The starting design is a helical minibinder of 92 residues that lays its first and third helices against a helical face of a bacterial DUF2630 family protein.

Target sequence: MITSDQELQVTQERIAEFHRWLTQIRQTARSEEFDAVAGSYRLEIERMQADVLDYLLRPLPTSRHRQPA

Starting design: MEEEEEEGLTRAERRRARRRLRAYRKALRVSLKRLEEEEEDDEEKRELIREIRRALRTVERALRNGASPEEVREIRAEVGYIDKKFIQYIAQ

Predicted complex (target, then binder):
């Protein structure tokens, strides 16, 4: 899903935005309302975090296993 | 697997989509209940209730009939918009 460093940065920024939104929801909603609303945000964050890890953990090209001195 | 890999969805992808749709339905139902409990009768509330009821019909139809990945993404965006308006409304 993520195919570039720019997409990585956008995704990381989106995750941070959702964290801030969850903080706001916690301060405003009743307990059962928070549980219901936060559940959908949890699913979105988990997907985005998996995409970030998949990108960051991709194998390096073999041409980079050694640097010329 | 019953019929086929019609829309290019795997079994795992369909299970994830259903989990998301059920989470959206739960959030929409809770928001609707809260707004209906409020005695205030203003245009912002009435419009939000209409938007929630429309989104619920869409989510429930998607749960019955299945949804493409694009439809699930559209529903996600609509639910996110509604959630934001709901929280802003009750925080007045």

Binder helix 1 runs along target residues A36, V37, S40 and L43 and forms salt bridges with target R30 and E33. Helix 3 rests on target W21, I25, T28, Y41 and E44. All structures and binding effects described here come from computation, not experiment. Each trial mutates the working design, the best one so far, and residues belong to the binder unless identified as the target's.

Trial 1 introduces Y24F+E40R+G80N, and the binder's predicted hold on the target is stronger. On helix 1, F24 keeps the tyrosine's packing on target S40 but gives up its hydrogen bond to target E44. On helix 3, G80 only grazed target Y41, whereas N80 packs against it and forms a hydrogen bond. Loop position 40 makes no lasting contact either way. The new Y41 contact may help, but no mutation is tested alone. All three enter the working design.

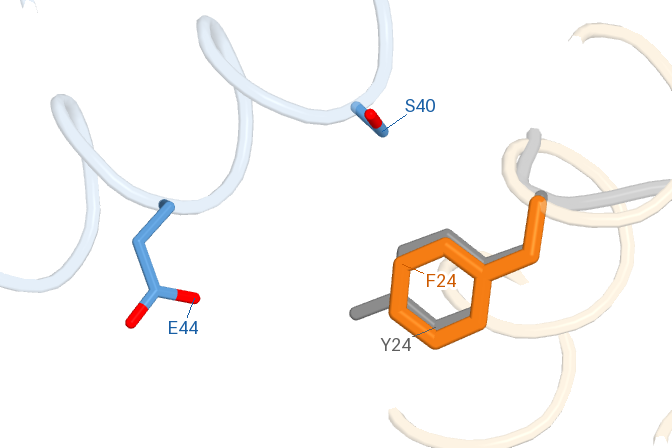
Y24F beside target S40 and E44, with the old side chain gray, the new one orange and target residues blue. Here and below, any dashes link polar atoms that lie close in one sampled model; only those that persist from model to model count as bonds in the text.

Trial 2, A91Y, is predicted to reduce affinity sharply compared with the working design. A91, on helix 3, just brushes target T28, and with tyrosine there the binder has no reliable placement. The ring may be too large for this edge of the interface, so alanine stays.

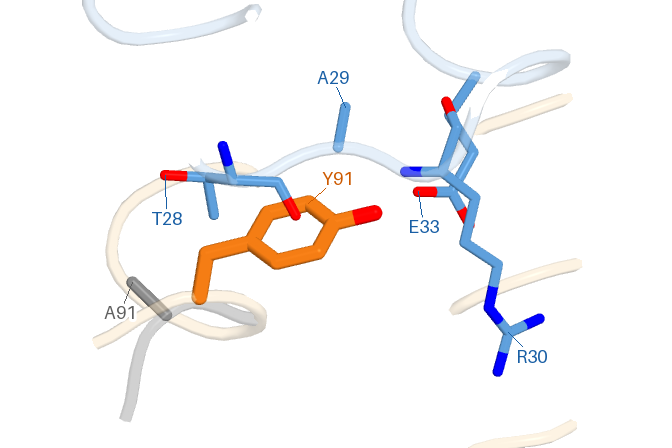
A91Y laid onto the earlier pose, near target T28, A29, R30 and E33.

In trial 3, the E3P variant is expected to associate with the target about as readily as the working design. Neither residue at this N-terminal loop position makes a steady contact, and the mutation is not kept.

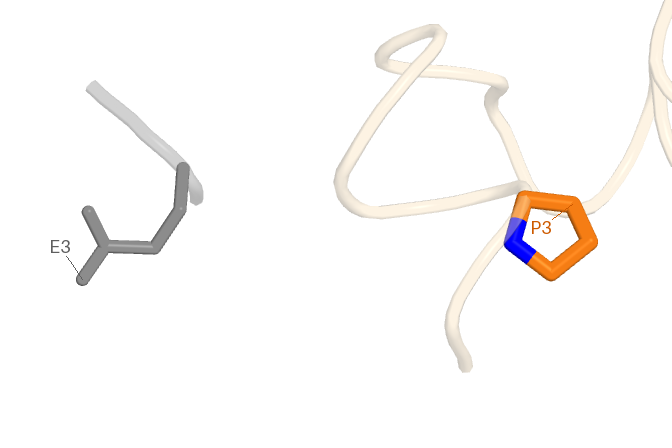
E3P, with the old binder laid onto the new pose and no target residue close enough to draw.

Trial 4 introduces R20A+N80R+K84Y, and the modelled hold is much weaker. In the working design, R20 on helix 1 forms a salt bridge with target E44, N80 engages target Y41, and K84 on helix 3 lies against target W21. The variant has no dependable pose. Two bulkier side chains may crowd helix 3, but the cause cannot be isolated, and all three are discarded.

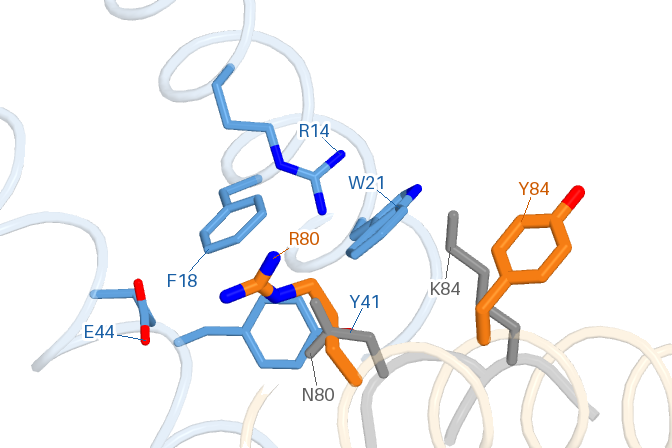
N80R and K84Y among target R14, F18, W21, Y41 and E44.

Trial 5, R20T, is predicted to enhance affinity. The salt bridge to target E44 disappears, and the short threonine only skims target L43. These contacts do not explain the gain, although the starting arginine lay near target R47, so relief of charge repulsion is possible. The result suggests that losing this bridge was not by itself the problem in trial 4. T20 is carried forward.

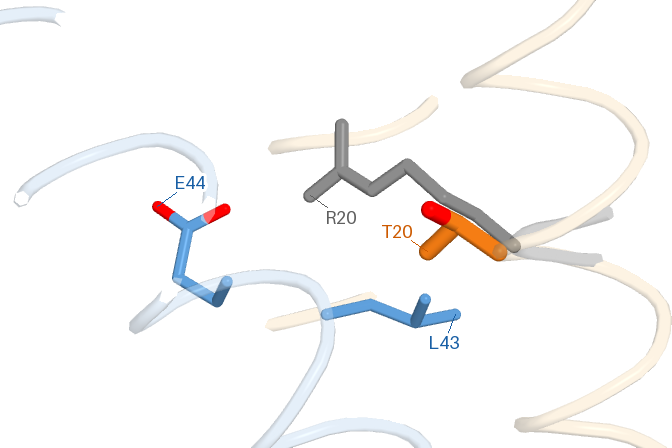
R20T near target L43 and E44.

In trial 6, the D83L variant is predicted to associate far more readily than the working design. D83, on helix 3, packed on target V37 and Y41 and hydrogen-bonded to the latter, while leucine simply packs on Y41. Burying a carboxylate is costly, so a hydrocarbon side chain probably suits this nonpolar patch better. The surrounding contacts also shift: N80 leaves target Y41, F24 moves from target S40 to E44, and target E32 gains packing from V30 and a salt bridge from K33. L83 joins the working design.

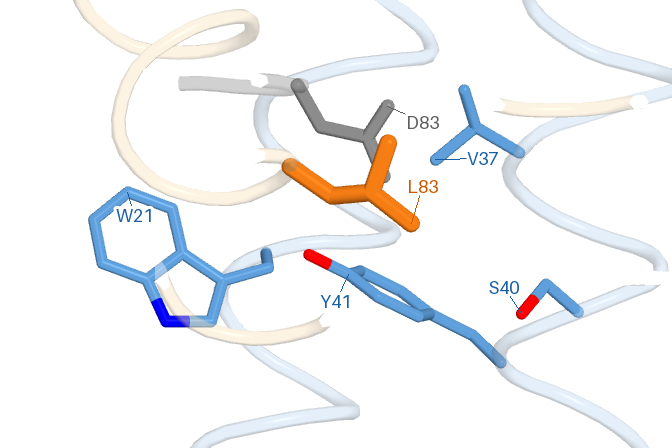
D83L among target W21, V37, S40 and Y41.

Trial 7 introduces R76Q, and the computed hold is much weaker. R76, on helix 3, packs on target E44 and R47 and forms a salt bridge with E44. Neutral glutamine retains only the packing on E44, and the binder's contacts with target E32 also vanish. The bridge appears to be worth more than any repulsion from target R47, and arginine stays.

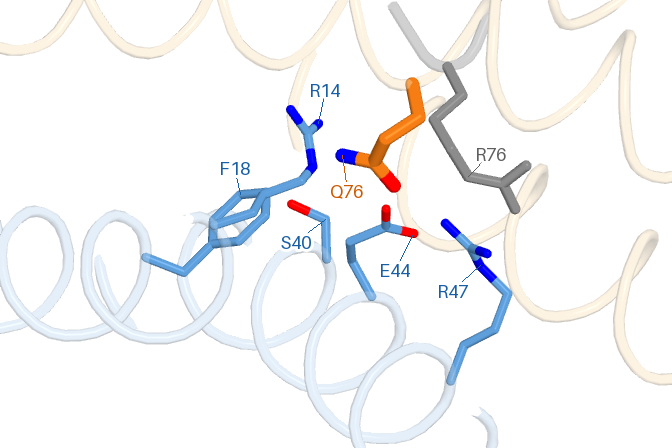
R76Q with target R14, F18, S40, E44 and R47.

Trial 8, A27G, is predicted to cut affinity greatly. The methyl group of A27, on helix 1, packs on target V37, whereas glycine barely reaches target A36. A23, F24 and V30 each lose a contact, and new polar interactions from N80 and K84 do not compensate. Glycine probably leaves a gap and makes the helix less stable, so A27 is retained.

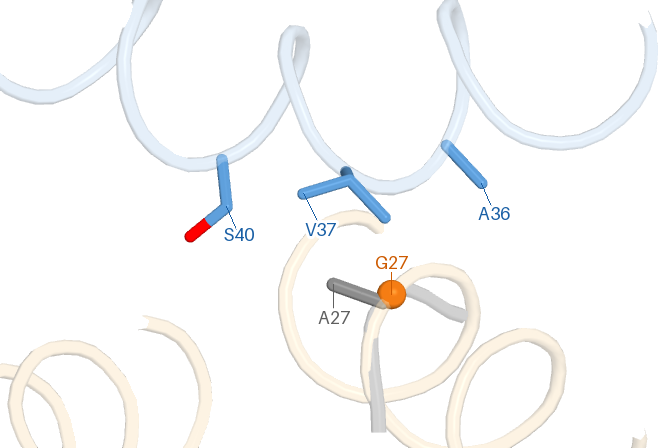
A27G facing target A36, V37 and S40.

In trial 9, the K33Y+R34E+K84W variant is expected to associate far less readily and has no well-defined pose. The helix 1 mutations remove the charged partners of target E32 and E33, and E34 would put a negative charge beside the latter. Tryptophan also adds bulk where K84 lay on target W21. Any of these could contribute, and none is kept.

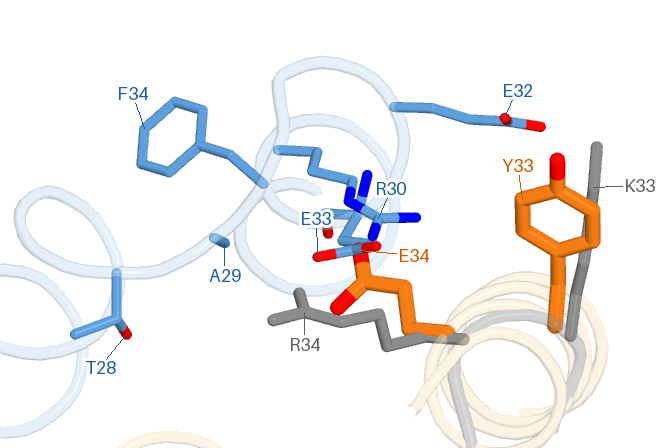
R34E and K33Y laid onto the earlier pose, near target T28, A29, R30, E32, E33 and F34.

Trial 10 introduces N80H, and the predicted hold is much weaker. N80 now packs on target F18 and hydrogen-bonds to target E44. Histidine touches both but makes no hydrogen bond, while L83 loses target Y41 and helix 1 loses target E32. The ring may fit less well than the small amide and displace its neighbors. Asparagine stays.

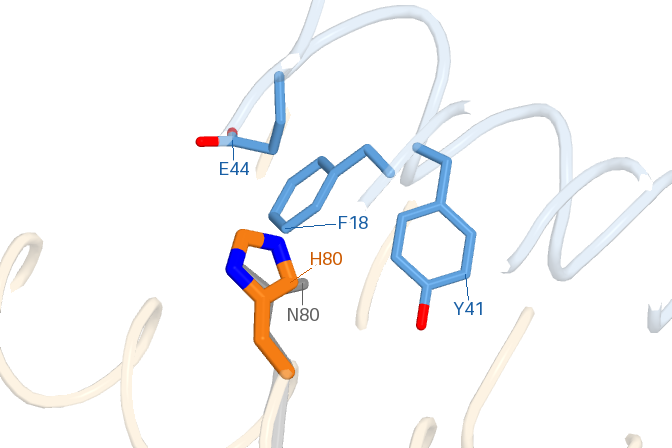
N80H between target F18, Y41 and E44.

Trial 11, F86W, is predicted to leave affinity about the same. F86, on helix 3, hardly meets target V37, whereas the larger tryptophan packs on target V37 and E33. The extra contact brings no clear benefit, and the mutation is not adopted.

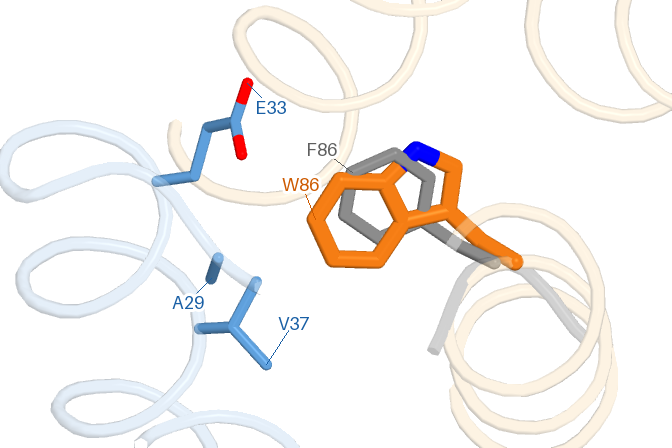
F86W near target A29, E33 and V37.

In trial 12, the K33E+L83A+Q88M variant is modelled as associating far less readily. Reversing the charge at position 33 breaks the salt bridge with target E32. A83 still touches target Y41, though it offers less surface than leucine, and M88 packs on target W21 as the glutamine did. F24, V30 and R76 each lose a contact too. The charge reversal and the smaller side chain are both plausible causes, and the set is dropped.

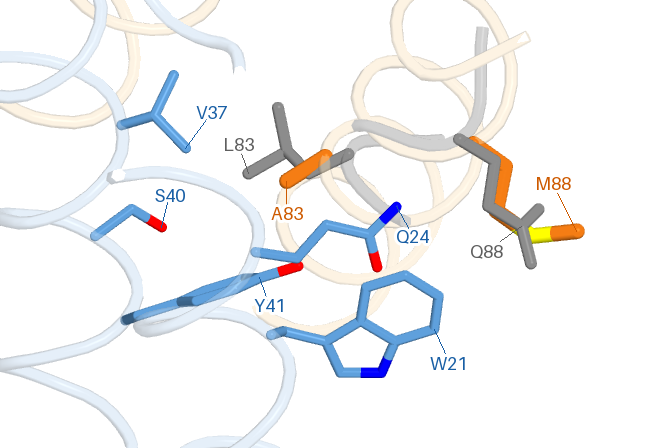
L83A and Q88M with target W21, Q24, V37, S40 and Y41.

Trial 13 introduces E5D+R19K+Y81E, and the computed hold is essentially unchanged. On helix 1, K19 preserves the arginine's positive charge and its packing on target L43. Loop position 5 and helix 3 position 81 have no steady contact before or after. The working design stays as it is.

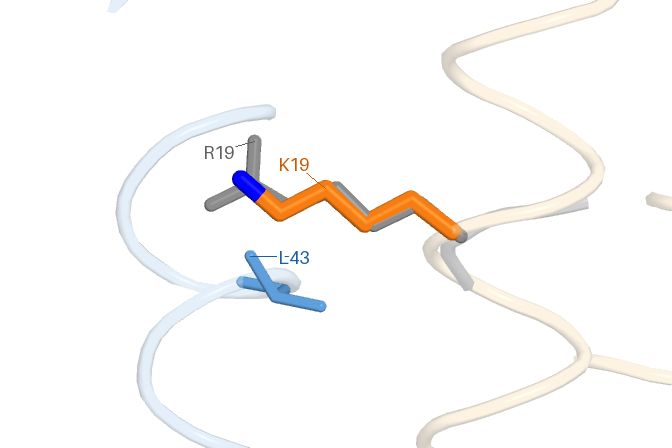
R19K against target L43.

Trial 14, R34W+E37G+I87H, is predicted to reduce affinity severely. On helix 1, W34 packs on target T28 and A29 in place of the salt bridge to target E33, and G37 gives up the bridge to target R30. On helix 3, I87 packed on target W21, Q24, I25 and Y41. Histidine keeps most of that packing and adds hydrogen bonds to target Q24 and Y41, but A27 loses target V37. The new bonds may not repay two lost bridges and a more polar residue in a hydrophobic site, although these effects cannot be separated. None is carried forward.

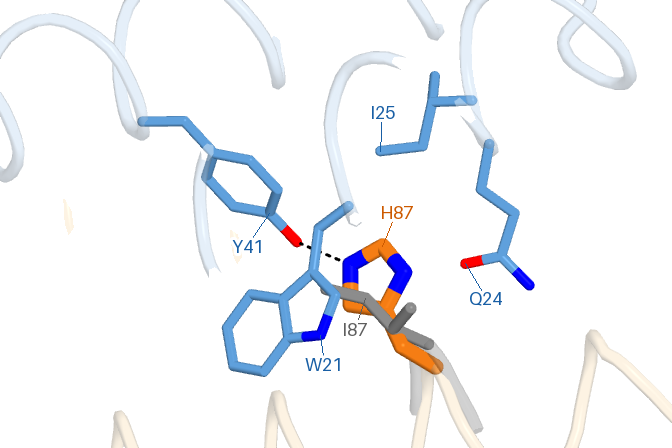
I87H among target W21, Q24, I25 and Y41, with the old binder laid onto the new pose.

In trial 15, the Y89W variant is expected to associate about as readily as the working design. Neither ring at this helix 3 position steadily touches the target. A salt bridge appears between E38 and target R30 without evident benefit, and Y89 stays.

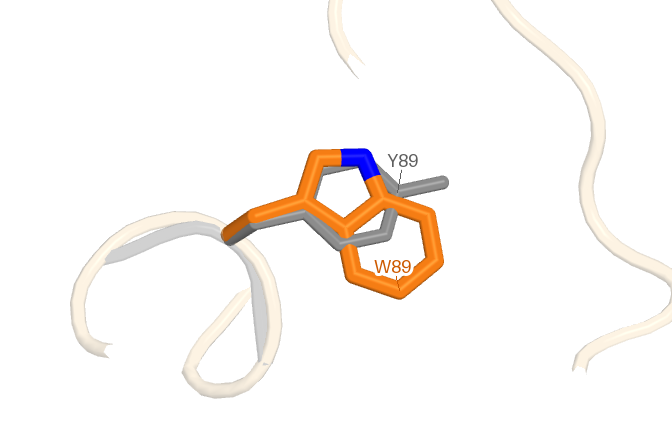
Y89W, with no target residue close enough to draw.

Trial 16 introduces A23M+K26M+R34E, and the predicted hold is much weaker, with no trustworthy pose. On helix 1, A23 packed on target S40 and K26 on target A36, and methionine may be too large to replace the alanine. R34E also featured in trial 9, which casts suspicion on an acid beside target E33, but it is never tested alone. The set is discarded.

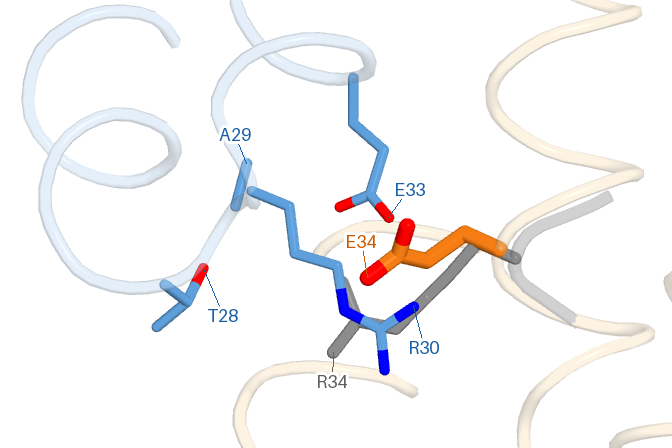
R34E laid onto the earlier pose, near target T28, A29, R30 and E33.

Trial 17, N65D, is predicted to preserve affinity. This helix 2 position makes no steady target contact with either side chain. F86 gains packing on target E33, to little effect, and the mutation is not kept.

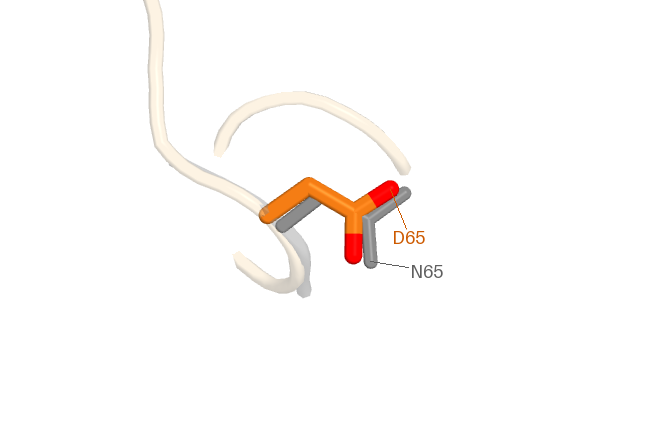
N65D, with no target residue close enough to draw.

The best design overall is therefore the one from trial 6, carrying R20T+Y24F+E40R+G80N+D83L. Its interface is modelled with confidence, and its predicted binding is far better than that of the starting design.

Final design: MEEEEEEGLTRAERRRARRTLRAFRKALRVSLKRLEEEERDDEEKRELIREIRRALRTVERALRNGASPEEVREIRAEVNYILKKFIQYIAQ

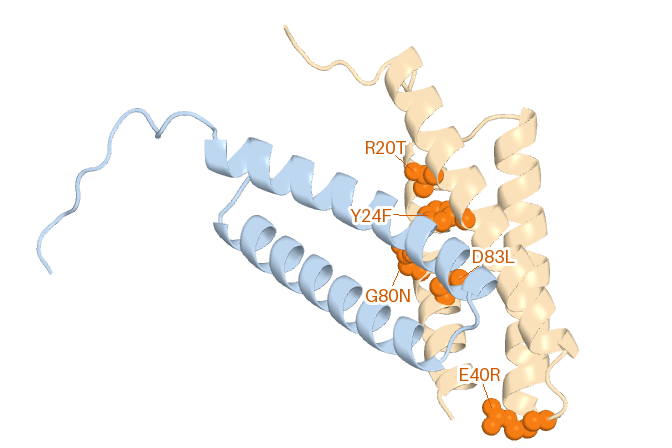
The final complex, with the target pale blue, the binder pale orange and side chains that differ from the start shown as orange spheres.

Against this target, the predictions favor a nonpolar center bordered by matched charges. Helix 3 does best with leucine at position 83 on target Y41, alongside I87 on the patch formed by target W21, I25 and Y41. Target E44 is best served by arginine at 76 and a compact hydrogen-bonding asparagine at 80. Helix 1 favors alanine at 27 against target V37, and threonine over arginine at 20. On less direct evidence, from combined mutations, it also favors K33 and R34 opposite target E32 and E33, and E37 opposite target R30.

The predictions argue against aspartate at 83, glycine at 27, loss of the charge at 76 and rings at 80 or 91. More tentatively, they disfavor acids at 33 or 34 and aromatic side chains at 84. Mutations away from the interface make little predicted difference, and an added contact does not necessarily improve a design.